A glutamate projecting from a helix, beside a surface formed mostly by strands, marked the binding site on the target, tRNA pseudouridine synthase A from a Saprospiraceae bacterium. The binder was a nanobody. All structures and binding effects described here were predicted by computation, not measured.

Target sequence: MRFLVYCSFVGTNYIGWQNQPNGTSVQASLEAALSIFFNINTSIVGCGRTDSGVHGRNYAFHFDTKDLFDPEFFVFKVNKLLPRDIVIHTVVSVDETFHARFSATSRRYIYRIHTNKDPFISQFSWHFDRIKPDSIGIMNETAQFLIGLSDFASFAKTGSDNKTTLCNLIQCEWHSFDTRIELHIEANRFLRGMVRLIVGGCVNIAVGKLEMELMKKLSLEGQMLPYAFSVPAHGLTFEGVRY

Starting nanobody: QVQLQESGGGLVQAGGSLTLSCAVSGLTSRNYAVGWFRQAPGKEREFVAAILWLPEITYYTDSVKGRFTISRDNAKNTVFLQMNSLKPEDTAVYYCAAGKIYSLEKMRQLGSYDYWGQGTQVTVSS

This is the structural model for those sequences.
Amino acid sequence: MRFLVYCSFVGTNYIGWQNQPNGTSVQASLEAALSIFFNINTSIVGCGRTDSGVHGRNYAFHFDTKDLFDPEFFVFKVNKLLPRDIVIHTVVSVDETFHARFSATSRRYIYRIHTNKDPFISQFSWHFDRIKPDSIGIMNETAQFLIGLSDFASFAKTGSDNKTTLCNLIQCEWHSFDTRIELHIEANRFLRGMVRLIVGGCVNIAVGKLEMELMKKLSLEGQMLPYAFSVPAHGLTFEGVRY
Amino acid sequence: QVQLQESGGGLVQAGGSLTLSCAVSGLTSRNYAVGWFRQAPGKEREFVAAILWLPEITYYTDSVKGRFTISRDNAKNTVFLQMNSLKPEDTAVYYCAAGKIYSLEKMRQLGSYDYWGQGTQVTVSS
């Protein structure tokens, strides 16, 4: 039988969602807790990869088991086994053809920036003081251009093994709340590192390092943008998946 | 205690649109689905659409696919049914329902829903 689980995690102490040879992943921590609960090795499949240090809110994964179990007891017991920076919220039975990654129709992220140093938000937001409140207009002009784009090759991490660089960007909006700035972005899929590169591009335009017309030209041509950089991972949170 | 209140029903001409709302109070768990069911005169109550709260998963009966959209506003604990391209066959009392759901296949089943609203009339004239 197949089950879909909804969870959240603080990514600070993890090498990302995905299992890798050289550190502790969120996936491995969840697999360990599930394997203890079922007393058998239990593998999980996530709805997408997240980079080292990126956070997850309302993230989804699936697993298979032959065991009968009480869903409320499962949630209670597995949460007691998990580290304090990972929580599961719900478990539901799904069809065997359901797939946490491939059945998803969209994923949503928020990238957070704050312009005044603040130790109470710095774990989940990038302190960057060179963006002024009036820069939101040009950042949203950039976002409106990106919504019209189909090929995101300019925002693919160098050396990435992508079968396609086509993405359907559903939402891309910058919001300002006094000294806090957020990108809200949703797409059917994202390339590895894509959101952090998009934020970097918008920031480069906002601070005057990159001209808008050059960014548009190179993006349409699929060329690497000048001064491209990935913004810090801790400002990025996965915010949900739709099925 | 979970309570449900429907609104937005009324009279509309064929081809028109209506939006039904269901205000949900008393939900204390993330493990709920909210569904819309309808009952035409002389017929059994039938499934229309449902939405699972977390993760957000939607189902529709075949006769409304592409015409109806179920959605939610988490901030207000409200579920909406946007009904477009309405047909006389859509005439019914529409009921909002909520229940704890641990299997997606049970989202379409009346017996899975423990709490029901009073219903709101939708009438589609030709």
């Amino acid at each position: 039988m197949r089950f879909l689980v909804y969870c959240s995690f603080v990514g600070t102490n993890y090498i990302g969602w995905q299992n890798q040879p050289n550190g502790t992943s969120v996936q491995a921590s969840l697999e360990a807790a599930l394997s203890i609960f079922f007393n058998i090795n239990t593998s999980i499949v996530g709805c997408g990869r997240t980079d080292s240090g990126v956070h997850g809110r309302n993230y989804a994964f699936h697993f298979d088991t032959k065991d009968l179990f009480d869903p409320e007891f499962f949630v209670f017991k597995v949460n007691k086994l998990l580290p304090r920076d990972i929580v599961i919220h719900t478990v539901v039975s799904v069809d065997e053809t359901f797939h946490a990654r491939f059945s998803a129709t969209s994923r949503r992220y928020i990238y957070r920036i704050h312009t005044n140093k603040d130790p109470f938000i710095s774990q989940f937001s990038w302190h960057f003081d060179r963006i002024k409140p009036d820069s939101i207009g040009i950042m949203n002009e950039t976002a409106q251009f990106l919504i019209g784009l189909s090929d995101f090759a300019s925002f693919a991490k160098t050396g990435s093994d992508n079968k396609t660089t086509l993405c359907n960007l559903i939402q891309c909006e910058w919001h300002s709340f006094d000294t806090r700035i957020e990108l809200h972005i949703e797409a059917n899929r994202f390339l590895r590192g894509m959101v952090r590169l998009i934020v970097g591009g918008c920031v480069n335009i906002a601070v005057g390092k990159l001209e808008m017309e050059l960014m548009k030209k190179l993006s349409l041509e699929g060329q690497m943008l000048p001064y491209a950089f990935s913004v810090p991972a801790h400002g990025l949170t996965f915010e949900g998946v739709r099925y | 205690q979970v309570q449900l209140q429907e609104s937005g029903g009324g009279l509309v001409q064929a081809g028109g649109s209506l939006t039904l709302s269901c205000a949900v109070s008393g939900l204390t768990s993330r493990n709920y689905a909210v569904g819309w069911f309808r009952q035409a005169p002389g017929k059994e109550r039938e499934f229309v659409a449902a939405i699972l709260w977390l993760p957000e998963i939607t189902y529709y009966t075949d006769s409304v696919k592409g015409r109806f959209t179920i959605s939610r506003d988490n901030a207000k604990n409200t579920v909406f049914l946007q009904m477009n391209s309405l047909k006389p066959e859509d005439t019914a009392v529409y009921y909002c329902a909520a229940g704890k759901i641990y299997s997606l296949e049970k989202m379409r089943q009346l017996g899975s829903y423990d709490y029901w609203g009073q219903g709101t009339q939708v009438t589609v004239s030709s």

Residues were numbered sequentially along each chain, not by an antibody scheme. Each design was compared with its parent, the best nanobody up to that point.

Replacing L with N at position 52 and T with G at position 58, both in CDR2, gave a large predicted loss. In the parent, L52 lay against target V92 and T58 grazed target Y243. The variant could not be placed reliably. A polar amide may suit the valine poorly, and glycine may loosen the backbone, but these effects were not separated.

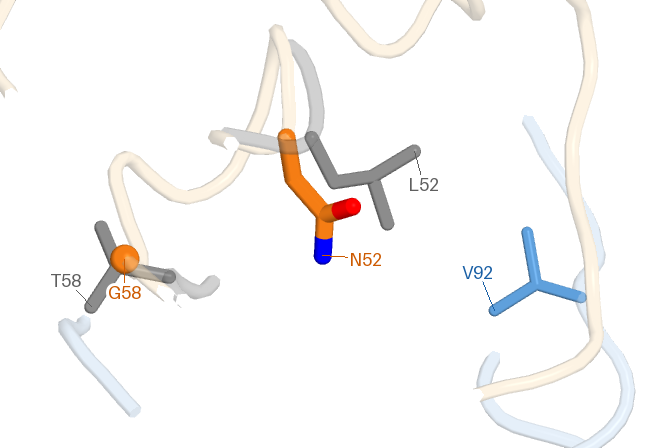
L to N at position 52 and T to G at 58, overlaid on the parent's pose near target V92, with old side chains gray, new ones orange and target residues blue. Throughout, dashed lines are the polar contacts of just the one model drawn; the description keeps to bonds found in a majority of the models.

L to F at position 54, in CDR2, ranked worse. The leucine had contacted target Y6 and made a backbone hydrogen bond to target T90. The binding mode became uncertain, possibly because the larger, rigid ring fitted less easily.

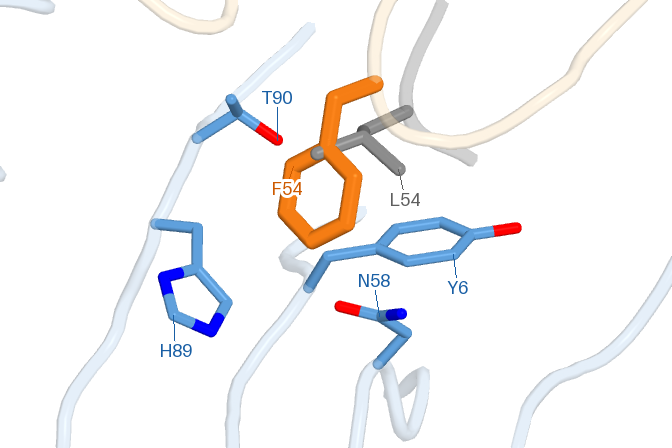
L to F at position 54, with target Y6 and T90.

With R to T at position 30 in CDR1 and Y to D at position 102 in CDR3, predicted binding was greatly reduced. Binder R30 had hydrogen-bonded to target H89. Binder Y102 had rested on target P71 and the helix glutamate, E72, hydrogen-bonding to the latter and pairing backbones with target S93. No dependable complex emerged. Repulsion between aspartate and glutamate was plausible, although either replacement could have contributed.

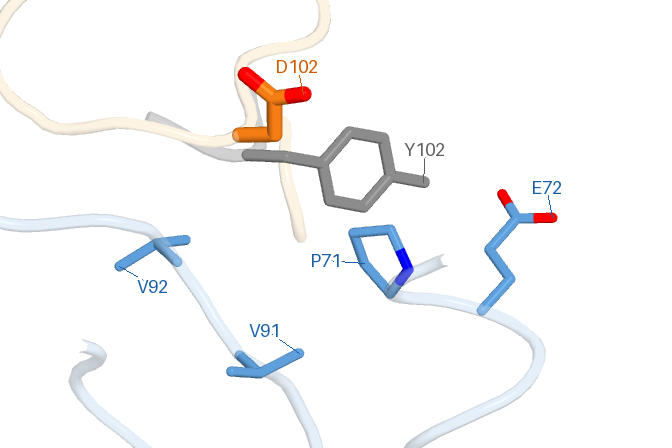
Y to D at position 102, with target P71 and E72.

The predicted effect of S to N at position 103, in CDR3, was negative. The serine had only brushed target S93, and the variant's placement was unresolved, so the contacts offered no explanation.

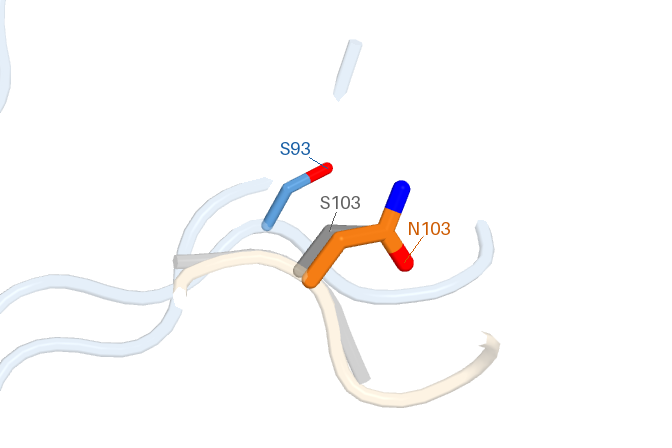
S to N at position 103, with target S93.

A design combining L to P at position 54, P to V at position 55 and Y to N at position 102 ranked worse. It altered the CDR2 residues covering target L4 and Y6 and removed the ring facing the target helix. Lost hydrophobic packing was a possible cause, but no reliable model showed where.

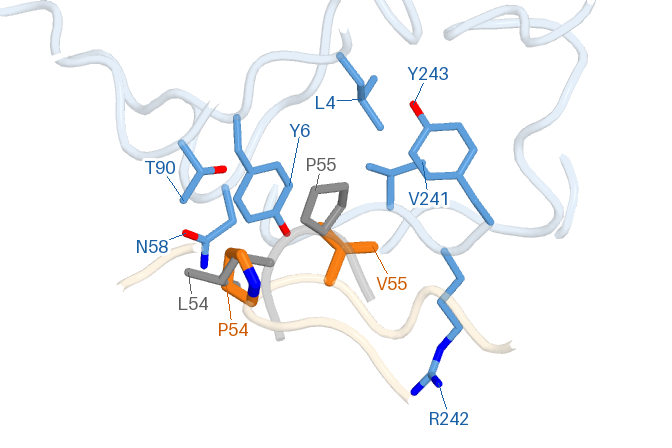
L to P at position 54 and P to V at 55, overlaid on the parent's pose near target L4, Y6 and T90.

T to Y at position 58 with Y to F at position 102 was predicted to be strongly damaging, and left the complex poorly defined. Phenylalanine kept the ring but lacked the hydroxyl for bonding to target E72. The added bulk at binder position 58 could also have been responsible.

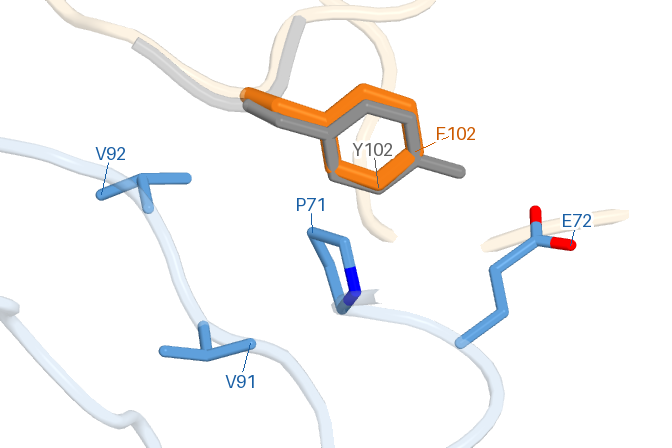
Y to F at position 102, with target P71 and E72.

Y to V at position 102, made alone, ranked far worse and yielded no trustworthy placement. This isolated the tyrosine's importance: a short, branched side chain presumably could neither cover target P71 nor replace the hydrogen bond to target E72.

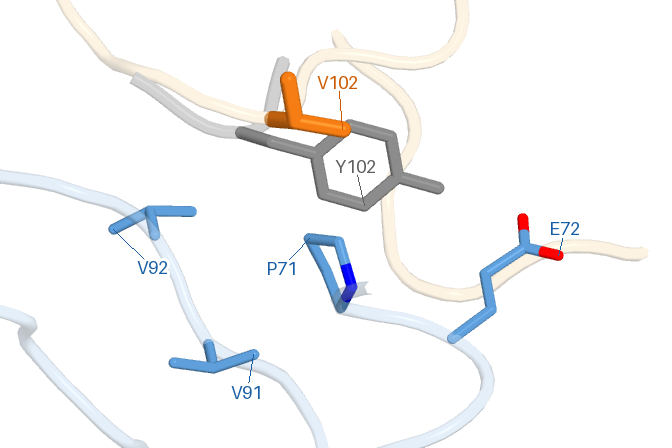
Y to V at position 102, with target P71 and E72.

Together, P to Y at position 55, T to I at position 58 and S to D at position 103 improved predicted binding. Whereas the proline had touched target L4 and Y6, the tyrosine lay against target Y6, N58 and T90 and hydrogen-bonded to T90. A ring bearing a hydroxyl appeared suited to this partly aromatic, partly polar patch. Binder D103 settled against target S93, I58 made no persistent contact, and L54 lost its interactions with target Y6 and T90. The gain could not be assigned to one replacement, and all three were carried into the new parent.

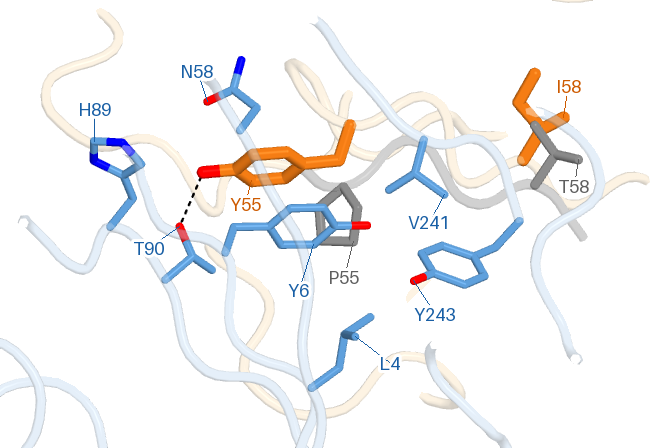
P to Y at position 55 and T to I at 58, with target Y6, N58, T90 and Y243.

A large predicted loss followed Y to F at position 55, Y to L at position 102 and D to T at position 103. The hydroxyls that had bonded to target T90 and E72 were removed, as was the aspartate beside target S93. The variant's orientation was uncertain, but the result was consistent with the earlier sensitivity of binder position 102.

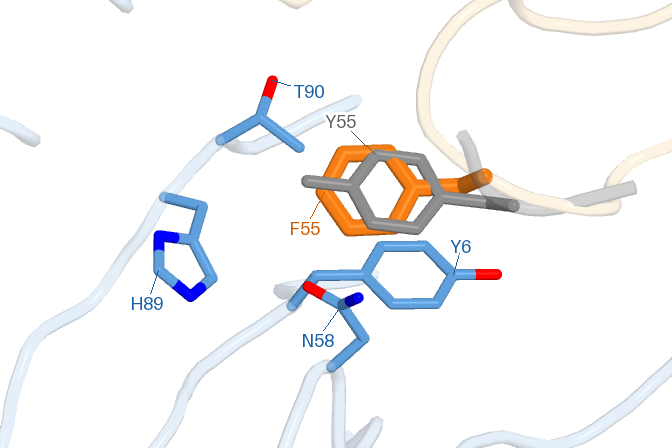
Y to F at position 55, with target Y6, N58 and T90.

Y to R at position 55 with K to P at position 100 ranked far worse, without a well-defined complex. The first replacement removed the ring beside target Y6, and the second removed the CDR3 lysine that formed a salt bridge with target E72. Either change, or distortion of the loop by proline, might have accounted for the result.

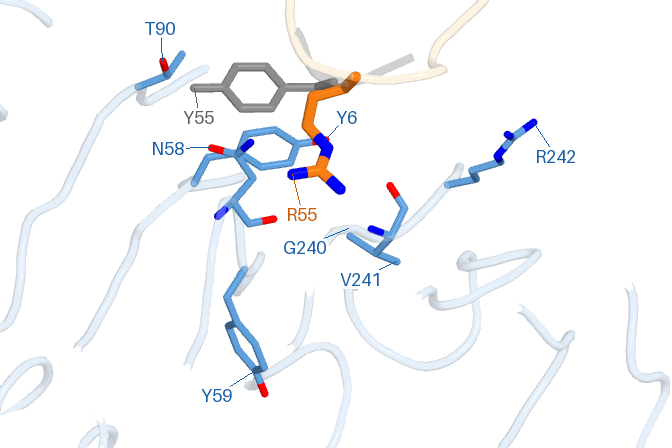
Y to R at position 55, overlaid on the parent's pose near target Y6, N58, T90 and R242.

R to H at position 30 left predicted binding essentially unchanged. In this parent, the arginine touched target H89 and hydrogen-bonded to target N58, whereas histidine lay against target H89 and T90. Binder Y55 lost its hydrogen bond to target T90, while binder E56 gained contact with target R242 and a backbone pairing with target Y243. These shifts may have offset one another, and the parent was retained.

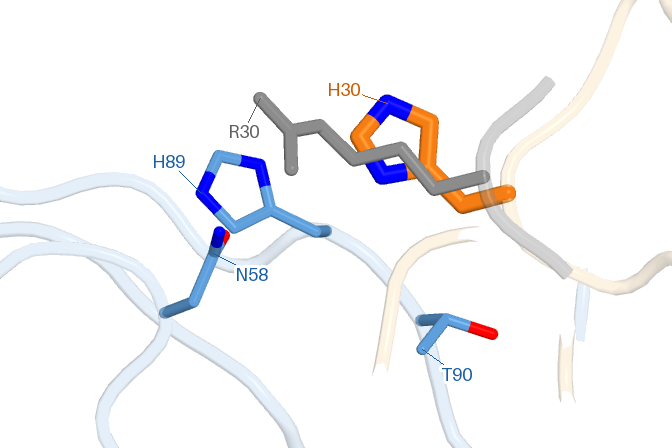
R to H at position 30, with target N58, H89 and T90.

N to Q at position 31, in CDR1, produced a large predicted gain. Asparagine had only skimmed target T90, whereas glutamine hydrogen-bonded to the backbone of target V91, probably because its extra methylene brought the amide within reach. Binder E56 also gained contact with target R242 and a backbone pairing with target Y243. At target S93, binder Y102 added a backbone hydrogen bond and D103 lost its contact. This design became the parent.

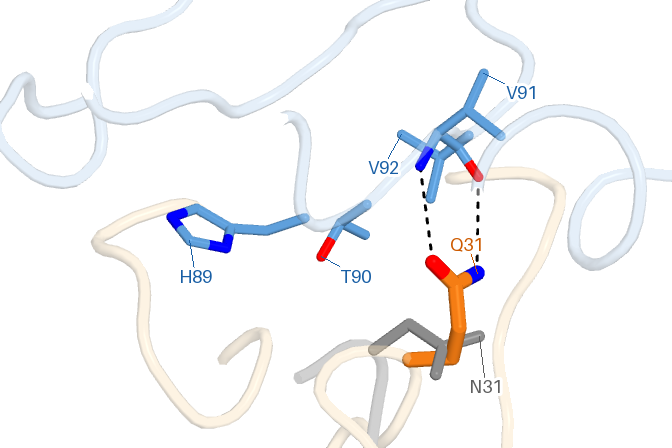
N to Q at position 31, with target T90 and V91.

V to I at position 34 in CDR1, with W to Y at position 53 in CDR2, was predicted to be advantageous. Neither position had lasting contact with the target before or after, so direct interactions did not explain the gain. An effect on loop shape was possible. Both replacements were carried forward.

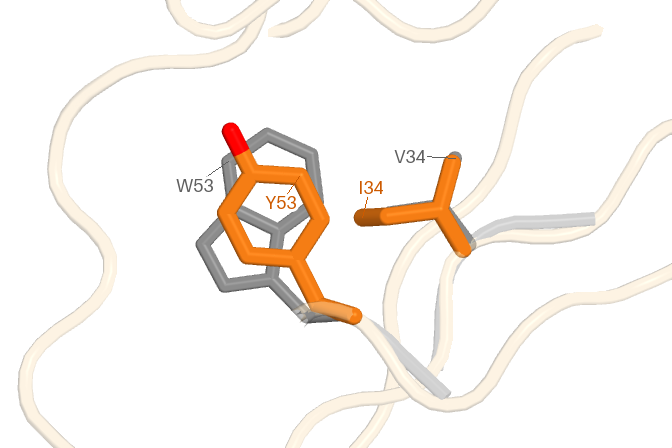
V to I at position 34 and W to Y at 53, with no target residue close enough to draw.

Y to F at position 55, on its own, reduced predicted binding. The ring still met target Y6, N58 and T90 and also touched H89, but the hydrogen bond to T90 was gone. Binder R30 also lost its hydrogen bonds to target N58 and T90. Because the tyrosine's bond had disappeared without net cost in the histidine design, the hydroxyl's value may have lain in this wider polar network. The parent was kept.

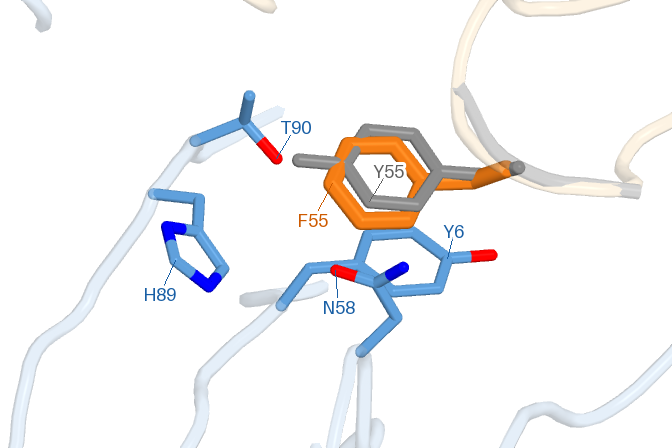
Y to F at position 55, with target Y6, N58, H89 and T90.

The best design ranked far better than the starting nanobody and had a confidently predicted interface. It carried N to Q at position 31, V to I at 34, W to Y at 53, P to Y at 55, T to I at 58 and S to D at 103.

Final nanobody: QVQLQESGGGLVQAGGSLTLSCAVSGLTSRQYAIGWFRQAPGKEREFVAAILYLYEIIYYTDSVKGRFTISRDNAKNTVFLQMNSLKPEDTAVYYCAAGKIYDLEKMRQLGSYDYWGQGTQVTVSS

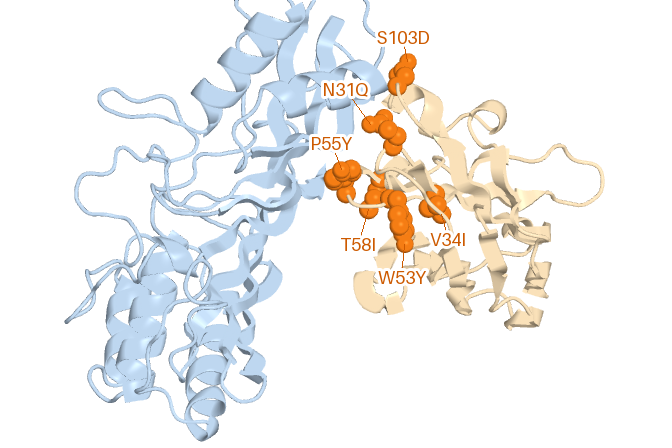
The final complex, with the target pale blue, the binder pale orange and side chains differing from the start as orange spheres.

Overall, the predictions favored a binder with tyrosine at position 102 against target P71 and E72, tyrosine at 55 against target Y6, N58 and T90, and glutamine at 31 reaching the backbone of target V91. Binder position 30 accepted arginine or histidine beside target H89, and I34 with Y53 was favored as a pair. Other modelled interactions were not tested individually: binder K100 formed a salt bridge with target E72, and binder E56 with target R108 and R242 despite nearby E186, while hydrophobic binder I57 covered target Y6 and Y243, and binder L104 covered target V92 and V94. The predictions disfavored valine at binder position 102, as they did every combination lacking that tyrosine, along with phenylalanine at 54 or 55 and asparagine at 103.